Client: The target is deoxynucleoside kinase from Drosophila melanogaster.

Target sequence: MAEAASCARKGTKYAEGTQPFTVLIEGNIGSGKTTYLNHFEKYKNDICLLTEPVEKWRNVNGVNLLELMYKDPKKWAMPFQSYVTLTMLQSHTAPTNKKLKIMERSIFSARYCFVENMRRNGSLEQGMYNTLEEWYKFIEESIHVQADLIIYLRTSPEVAYERIRQRARSEESCVPLKYLQELHELHEDWLIHQRRPQSCKVLVLDADLNLENIGTEYQRSESSIFDAISSNQQPSPVLVSPSKRQRVAR

Starting minibinder: MRLTPEQREELERLLRELREAEPPEDREEIMRVFRILYFLMGGDFAGFLEVLEAFVEKRKREKRARQ

This is the structural model for those sequences.
Amino acid sequence: MAEAASCARKGTKYAEGTQPFTVLIEGNIGSGKTTYLNHFEKYKNDICLLTEPVEKWRNVNGVNLLELMYKDPKKWAMPFQSYVTLTMLQSHTAPTNKKLKIMERSIFSARYCFVENMRRNGSLEQGMYNTLEEWYKFIEESIHVQADLIIYLRTSPEVAYERIRQRARSEESCVPLKYLQELHELHEDWLIHQRRPQSCKVLVLDADLNLENIGTEYQRSESSIFDAISSNQQPSPVLVSPSKRQRVAR
Amino acid sequence: MRLTPEQREELERLLRELREAEPPEDREEIMRVFRILYFLMGGDFAGFLEVLEAFVEKRKREKRARQ
Repeated sequence: MAEAASCARKGTKYAEGTQPFTVLIEGNIGSGKTTYLNHFEKYKNDICLLTEPVEKWRNVNGVNLLELMYKDPKKWAMPFQSYVTLTMLQSHTAPTNKKLKIMERSIFSARYCFVENMRRNGSLEQGMYNTLEEWYKFIEESIHVQADLIIYLRTSPEVAYERIRQRARSEESCVPLKYLQELHELHEDWLIHQRRPQSCKVLVLDADLNLENIGTEYQRSESSIFDAISSNQQPSPVLVSPSKRQRVAR
Repeated sequence: MRLTPEQREELERLLRELREAEPPEDREEIMRVFRILYFLMGGDFAGFLEVLEAFVEKRKREKRARQ
């Protein structure tokens, strides 16, 4: 909450309707998004970092919609997905003075993966699905949703399943492997096979490999890359002299 | 990590374009953002260059809009 409020209220360079370079972190439930994003907490004062607003979904005026959705999806999927879409739009449109915005998930994953899966598995009756899709079409036509890059944390369903069993989010403790397989295929359809409209470039990280090693590899390589970068930041007319006329005090 | 000559040349070009796109007072902030863009890719330098190019192009567009 405080980071979103900070992004929205400090001397805004990017007004509502315009947004900085925006990166969407996408991936299945259990793909390691939390582990990946934990590496960015140390930069929270330098970027607009918006994690998935799960705490908002757990407390809609005292009601835990996330829990209700998992316990009785046929009754609660429509209210839940409506609220997810609202909170994602709030994140997409939040004004900020930062030059980089990183969001955990988006209205795109909500629409293309979660709502679609609920249509396929019967949790959303046809009229409910049609209504959500009409809202998505209106949003698409009426609201600029900035997306410059998607980073897809690509994870096999089996690895995601094991990670969920190790994670402390109680509402997801009973998620079956089949559900993860279904969501995986929808992410693959969208991000790998491009069977949905593409708004930006997708870069894939192999999240089956060890995401915890990202921090270690960064530490190992940081100084050599940033030493090279620091040398390049100070152009040296003596070292790079394209013509003698530039050297003779013009 | 050792950059190939081609990677170093591309990085140097992108850094020059970024510095030209930014007002001088923002250069410290931009270098911190630059570090974060590298970290996004988890050590994938080729991916980092792709991200950096997209970021630089957006900053150049924003510079043109300021002028």

Consultant: All structures and binding effects discussed here are computed predictions, not measurements.

Client: Suppose R19L and F55M enter the binder. What happens to binding?

Consultant: It is predicted to weaken greatly. In helix 3, Met55 keeps the target's Phe21 but loses Lys99, while Leu19 in helix 1 gives up a faint contact with target Gln233. The binder shifts, and neither replacement can be blamed alone.

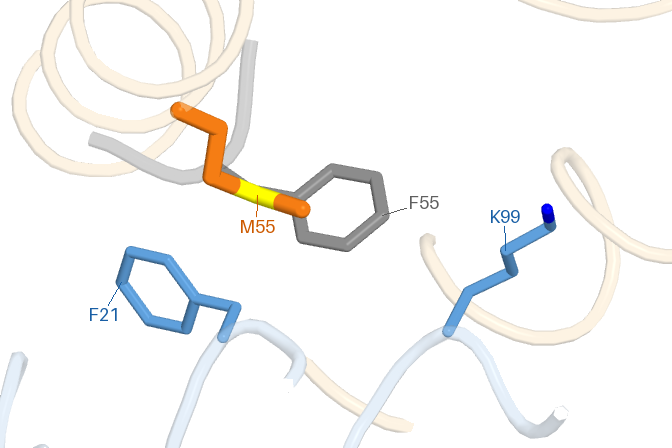
F55M beside target Phe21 and Lys99, with the old side chain gray, the new one orange and target residues blue. Only one of the repeated predictions is pictured each time, with dashes for its possible hydrogen bonds; the text counts only contacts that most of the models share.

Client: If I36L and F39W are made, does binding suffer?

Consultant: Yes, severely, in the prediction. In helix 2, Ile36 nestles among target Phe40, Tyr43, Ile47 and Leu100; leucine, branched differently, reaches only the aromatic pair. The binder's Trp39 gains hydrogen bonds to target Tyr43 and Tyr218 but loses Phe40.

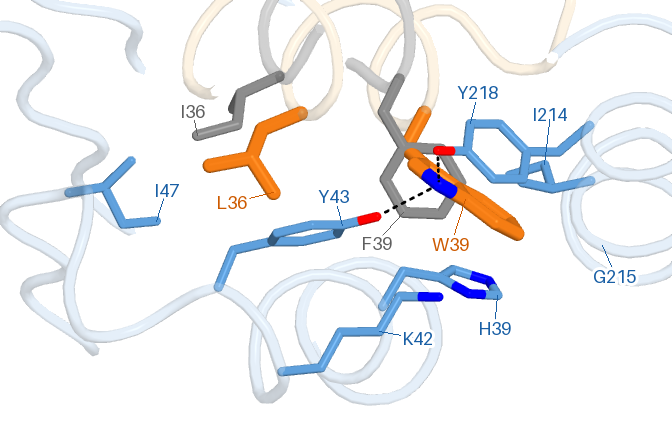
I36L and F39W, with target residues including His39, Tyr43, Ile47 and Tyr218.

Client: How does F34V compare with the starting design?

Consultant: It probably outperforms it, and becomes the working design. Valine in helix 2 keeps target Phe226 and releases Ile229, while the binder's Leu37, Tyr38 and Phe39 gain contacts. The smaller side chain may let this helix settle better.

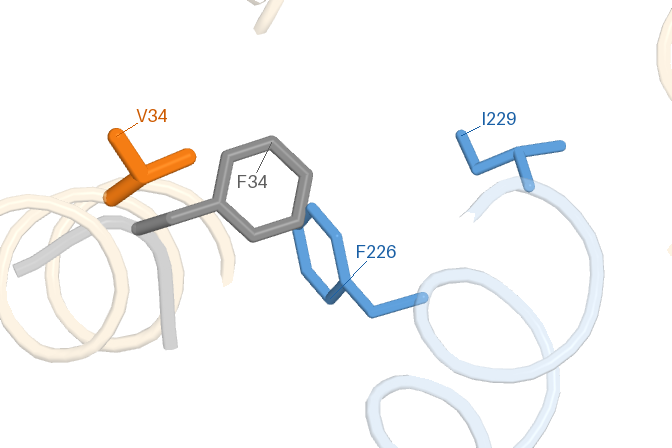
F34V with target Phe226 and Ile229.

Client: Does G42M weaken or strengthen the association?

Consultant: It sharply weakens predicted binding. The binder's loop residue Gly42 hydrogen-bonds through its backbone to target Tyr218, whereas the mutant cannot be placed reliably. The loop may need glycine's small size or flexibility.

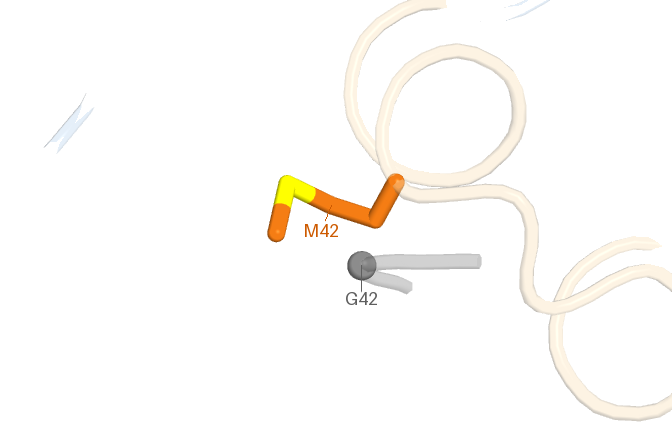
G42M, with the old binder laid onto the new pose and no target residue near enough to draw.

Client: Suppose E29S, I36L and F39W come together. What follows?

Consultant: Predicted binding weakens. Binder position 29 trades a salt bridge with target Lys99 for a hydrogen bond to Asp46. Leu36 loses target Leu100, and Trp39 leaves target Tyr218 while gaining Tyr36 and His39.

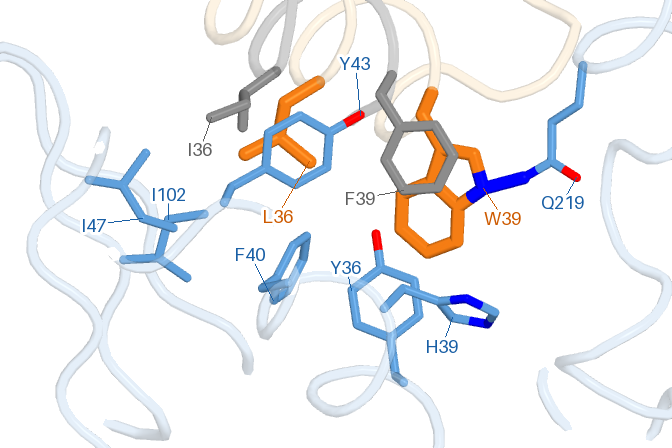
I36L and F39W amid target residues including Tyr36, His39, Phe40 and Tyr43.

Client: With E29S, I36L and F55Y, would binding suffer?

Consultant: Yes, a large loss is expected. The binder shifts, its Ser29 cannot form the salt bridge, and its Leu36 retains only target Tyr43. A hydrogen bond from Tyr55 to the backbone of target Lys99 apparently cannot compensate.

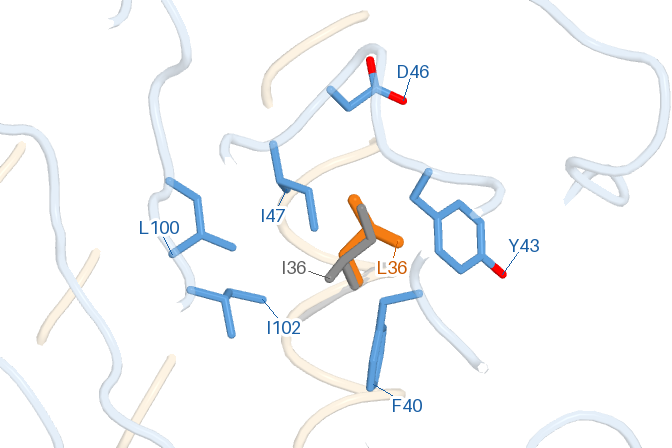
I36L with target residues including Phe40, Tyr43, Ile47 and Leu100.

Client: Evaluate L11Y with F48K against the working design.

Consultant: This mutant probably falls far below it, and has no dependable bound arrangement. The binder's Leu11 and Phe48 normally rest against target Ile229 and Phe226, respectively. Extra bulk or a charge could disrupt that hydrophobic patch.

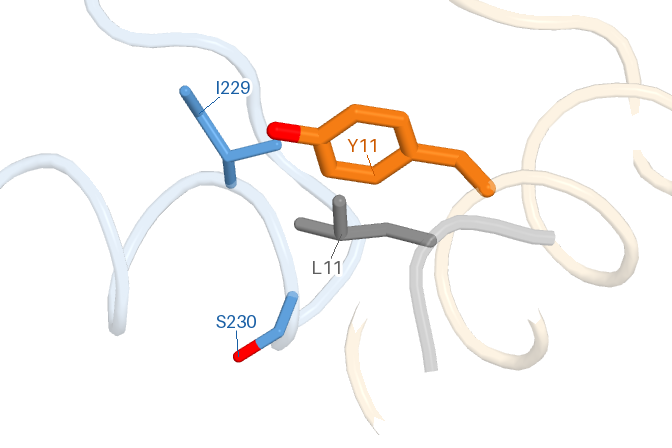
L11Y near target Ile229 and Ser230.

Client: Does V51A strengthen or weaken binding?

Consultant: Neither, by prediction, so it is not kept. Val51 in helix 3 leans on target Phe21 and Leu149, which alanine only grazes. The binder shifts and exchanges contacts elsewhere, suggesting that valine's bulk is dispensable.

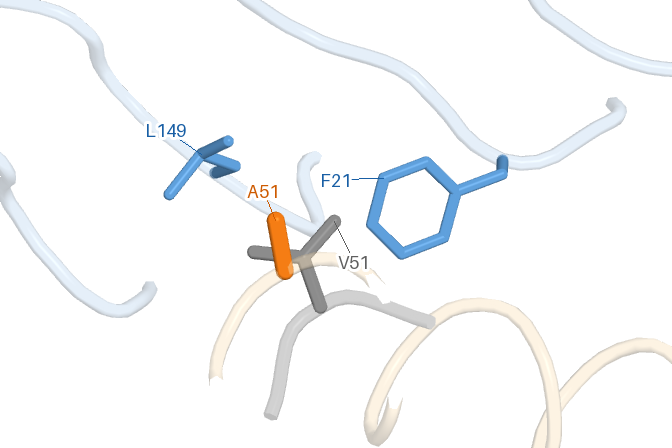
V51A with target Phe21 and Leu149.

Client: Suppose the binder takes I36L, F39W and F55Y. What then?

Consultant: Modelled binding drops steeply. Leu36 again loses target Leu100, and the binder's Leu40 loses its backbone hydrogen bond to target Tyr36. Trp39 now touches that tyrosine, and Tyr55 bonds to the backbone of target Lys99, but these seem poor substitutes.

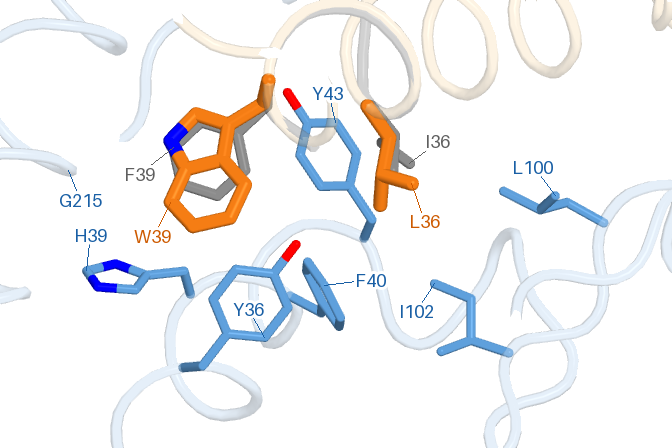
I36L and F39W with target residues including Tyr36, Phe40 and Leu100.

Client: If I36Y is made alone, does binding suffer?

Consultant: Yes, it is predicted to. Tyrosine hydrogen-bonds to target Asp46 and keeps Tyr43 and Ile47, but abandons Phe40 and Leu100. Filling this hydrophobic pocket seems to matter more than adding a polar bond.

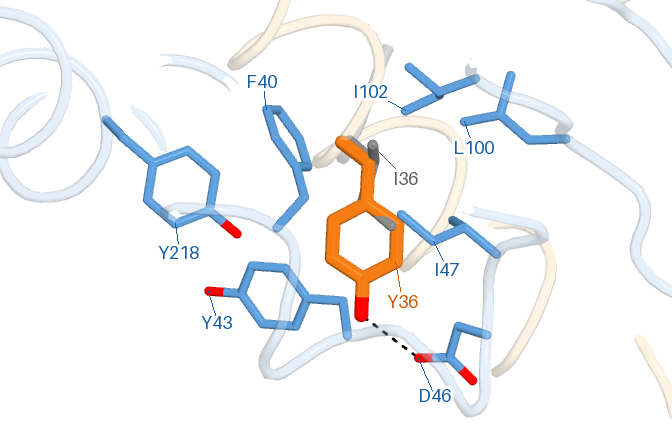
I36Y with target residues including Phe40, Tyr43, Asp46 and Leu100.

Client: How does V51A with R59E measure up?

Consultant: It probably does slightly better, and both replacements join F34V in the working design. Arg59 in helix 3 puts a positive charge beside target Lys99; glutamate makes a salt bridge instead. The binder shifts, with Ala51 only brushing the target. Since V51A alone is neutral, the charge reversal likely supplies the gain.

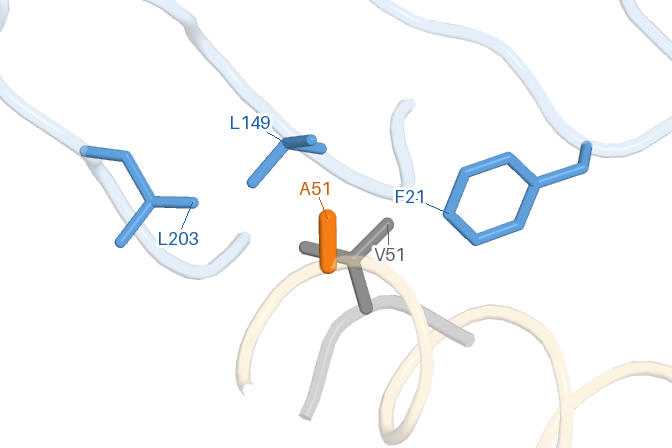
V51A with target Phe21, Leu149 and Leu203.

Client: Do L3V, F39K and A54V together weaken or strengthen the association?

Consultant: They strengthen it slightly in the prediction, and all are carried forward. Lys39 keeps target Phe40 and Tyr43 and loses Tyr218, adding a hydrogen bond to Tyr43 and a salt bridge to Glu222. Val54 extends beyond target Phe21 to Asp148 and Lys201. Binder position 3 has no lasting contact either way, though no replacement can be credited individually.

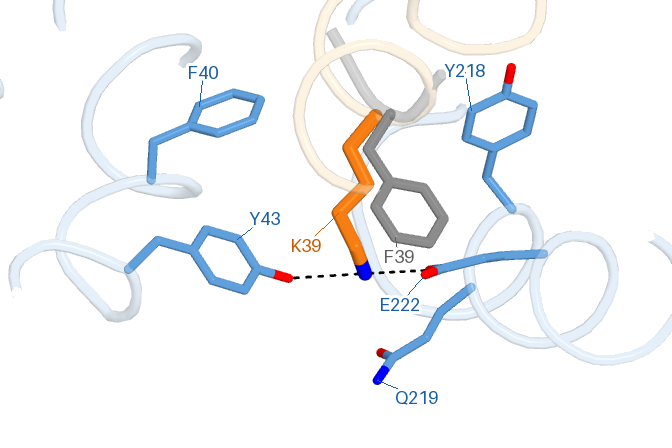
F39K with target Phe40, Tyr43, Tyr218, Gln219 and Glu222.

Client: Suppose E29W, Y38L and A51E are introduced. How does binding respond?

Consultant: It is expected to fall heavily, with no trustworthy placement. In the working design, Glu29 touches target Lys99, and Tyr38 spans target Tyr218, Glu222, Ile225 and Phe226. Leucine may cover that surface poorly, while Glu51 could bring charge near hydrophobic target Phe21 and Leu149.

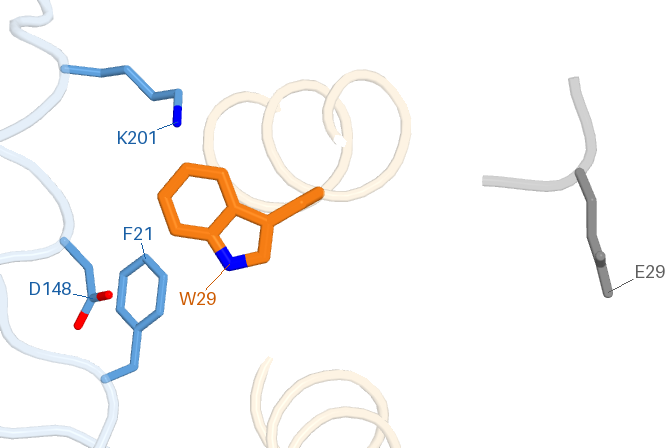
E29W, with the old binder laid onto the new pose, beside target Phe21, Asp148 and Lys201.

Client: Would binding suffer with K39R and G42W?

Consultant: Yes, greatly, according to the prediction, which leaves the new contacts uncertain. Arginine may disturb Lys39's polar bonds, and tryptophan may not fit where Gly42 skims target Ile214 and Tyr218. That would echo G42M.

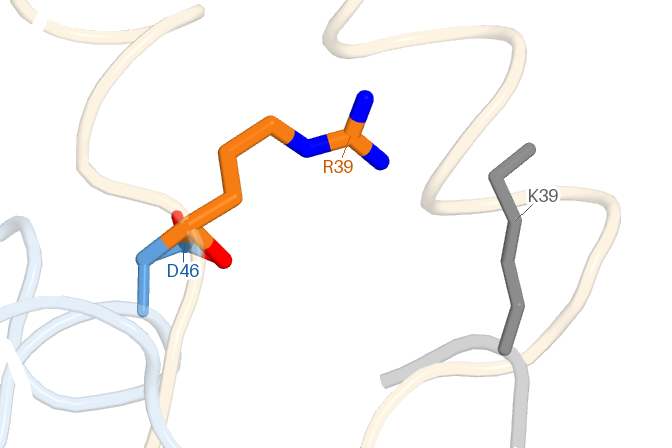
K39R, with the old binder laid onto the new pose, beside target Asp46.

Client: Evaluate D26Q with I30W against the working design.

Consultant: This mutant probably matches it, and is not adopted. In helix 2, Gln26 swaps salt bridges with target Lys13 and Lys99 for a hydrogen bond to Lys99, and Trp30 loses touch with that lysine as the binder shifts. Those contacts may be dispensable, or offset by new ones elsewhere.

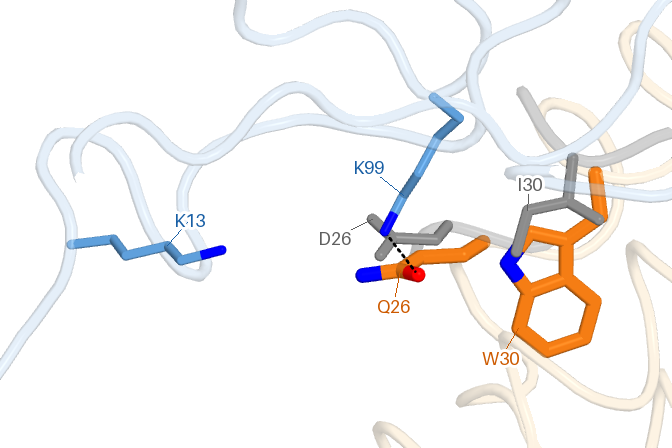
D26Q and I30W with target Lys13 and Lys99.

Client: Which design ranks best overall?

Consultant: The one carrying L3V, F34V, F39K, V51A, A54V and R59E, which is predicted to bind far better than the start.

Its sequence: MRVTPEQREELERLLRELREAEPPEDREEIMRVVRILYKLMGGDFAGFLEALEVFVEKEKREKRARQ

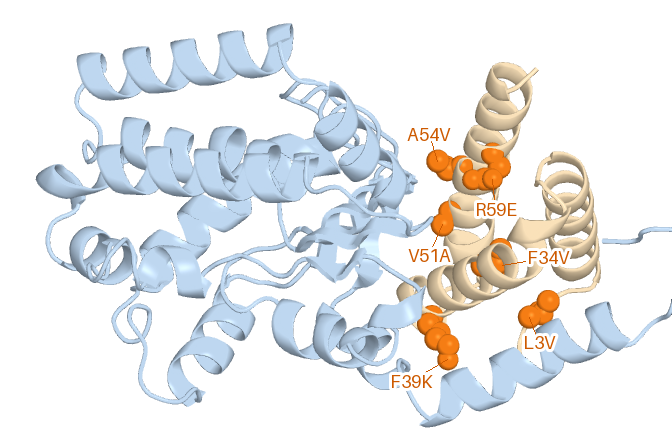
The whole final complex, with the target pale blue, the binder pale orange and side chains that differ from the start as orange spheres.

Client: What does this target want from a binder?

Consultant: The predictions favor a closely fitting hydrophobic face on helix 2: compact Val34 against target Phe226, Ile36 reaching target Phe40 and Leu100, and aromatic Tyr38 along the target helix bearing Ile225. The binder's Leu40, Met41, Leu11 and Phe48 extend that surface, while its Val54 and Phe55 cover target Phe21. Of these positions, only 34 and 36 are varied alone.

Around this core, they favor complementary charges, with Glu59 facing target Lys99 and, less certainly, Lys39 facing target Glu222. Binder position 51 can be small, and position 42 is best left as glycine. They disfavor tyrosine at 36, and combinations containing leucine at 36, tryptophan at 39, or a charge at 48 or 51.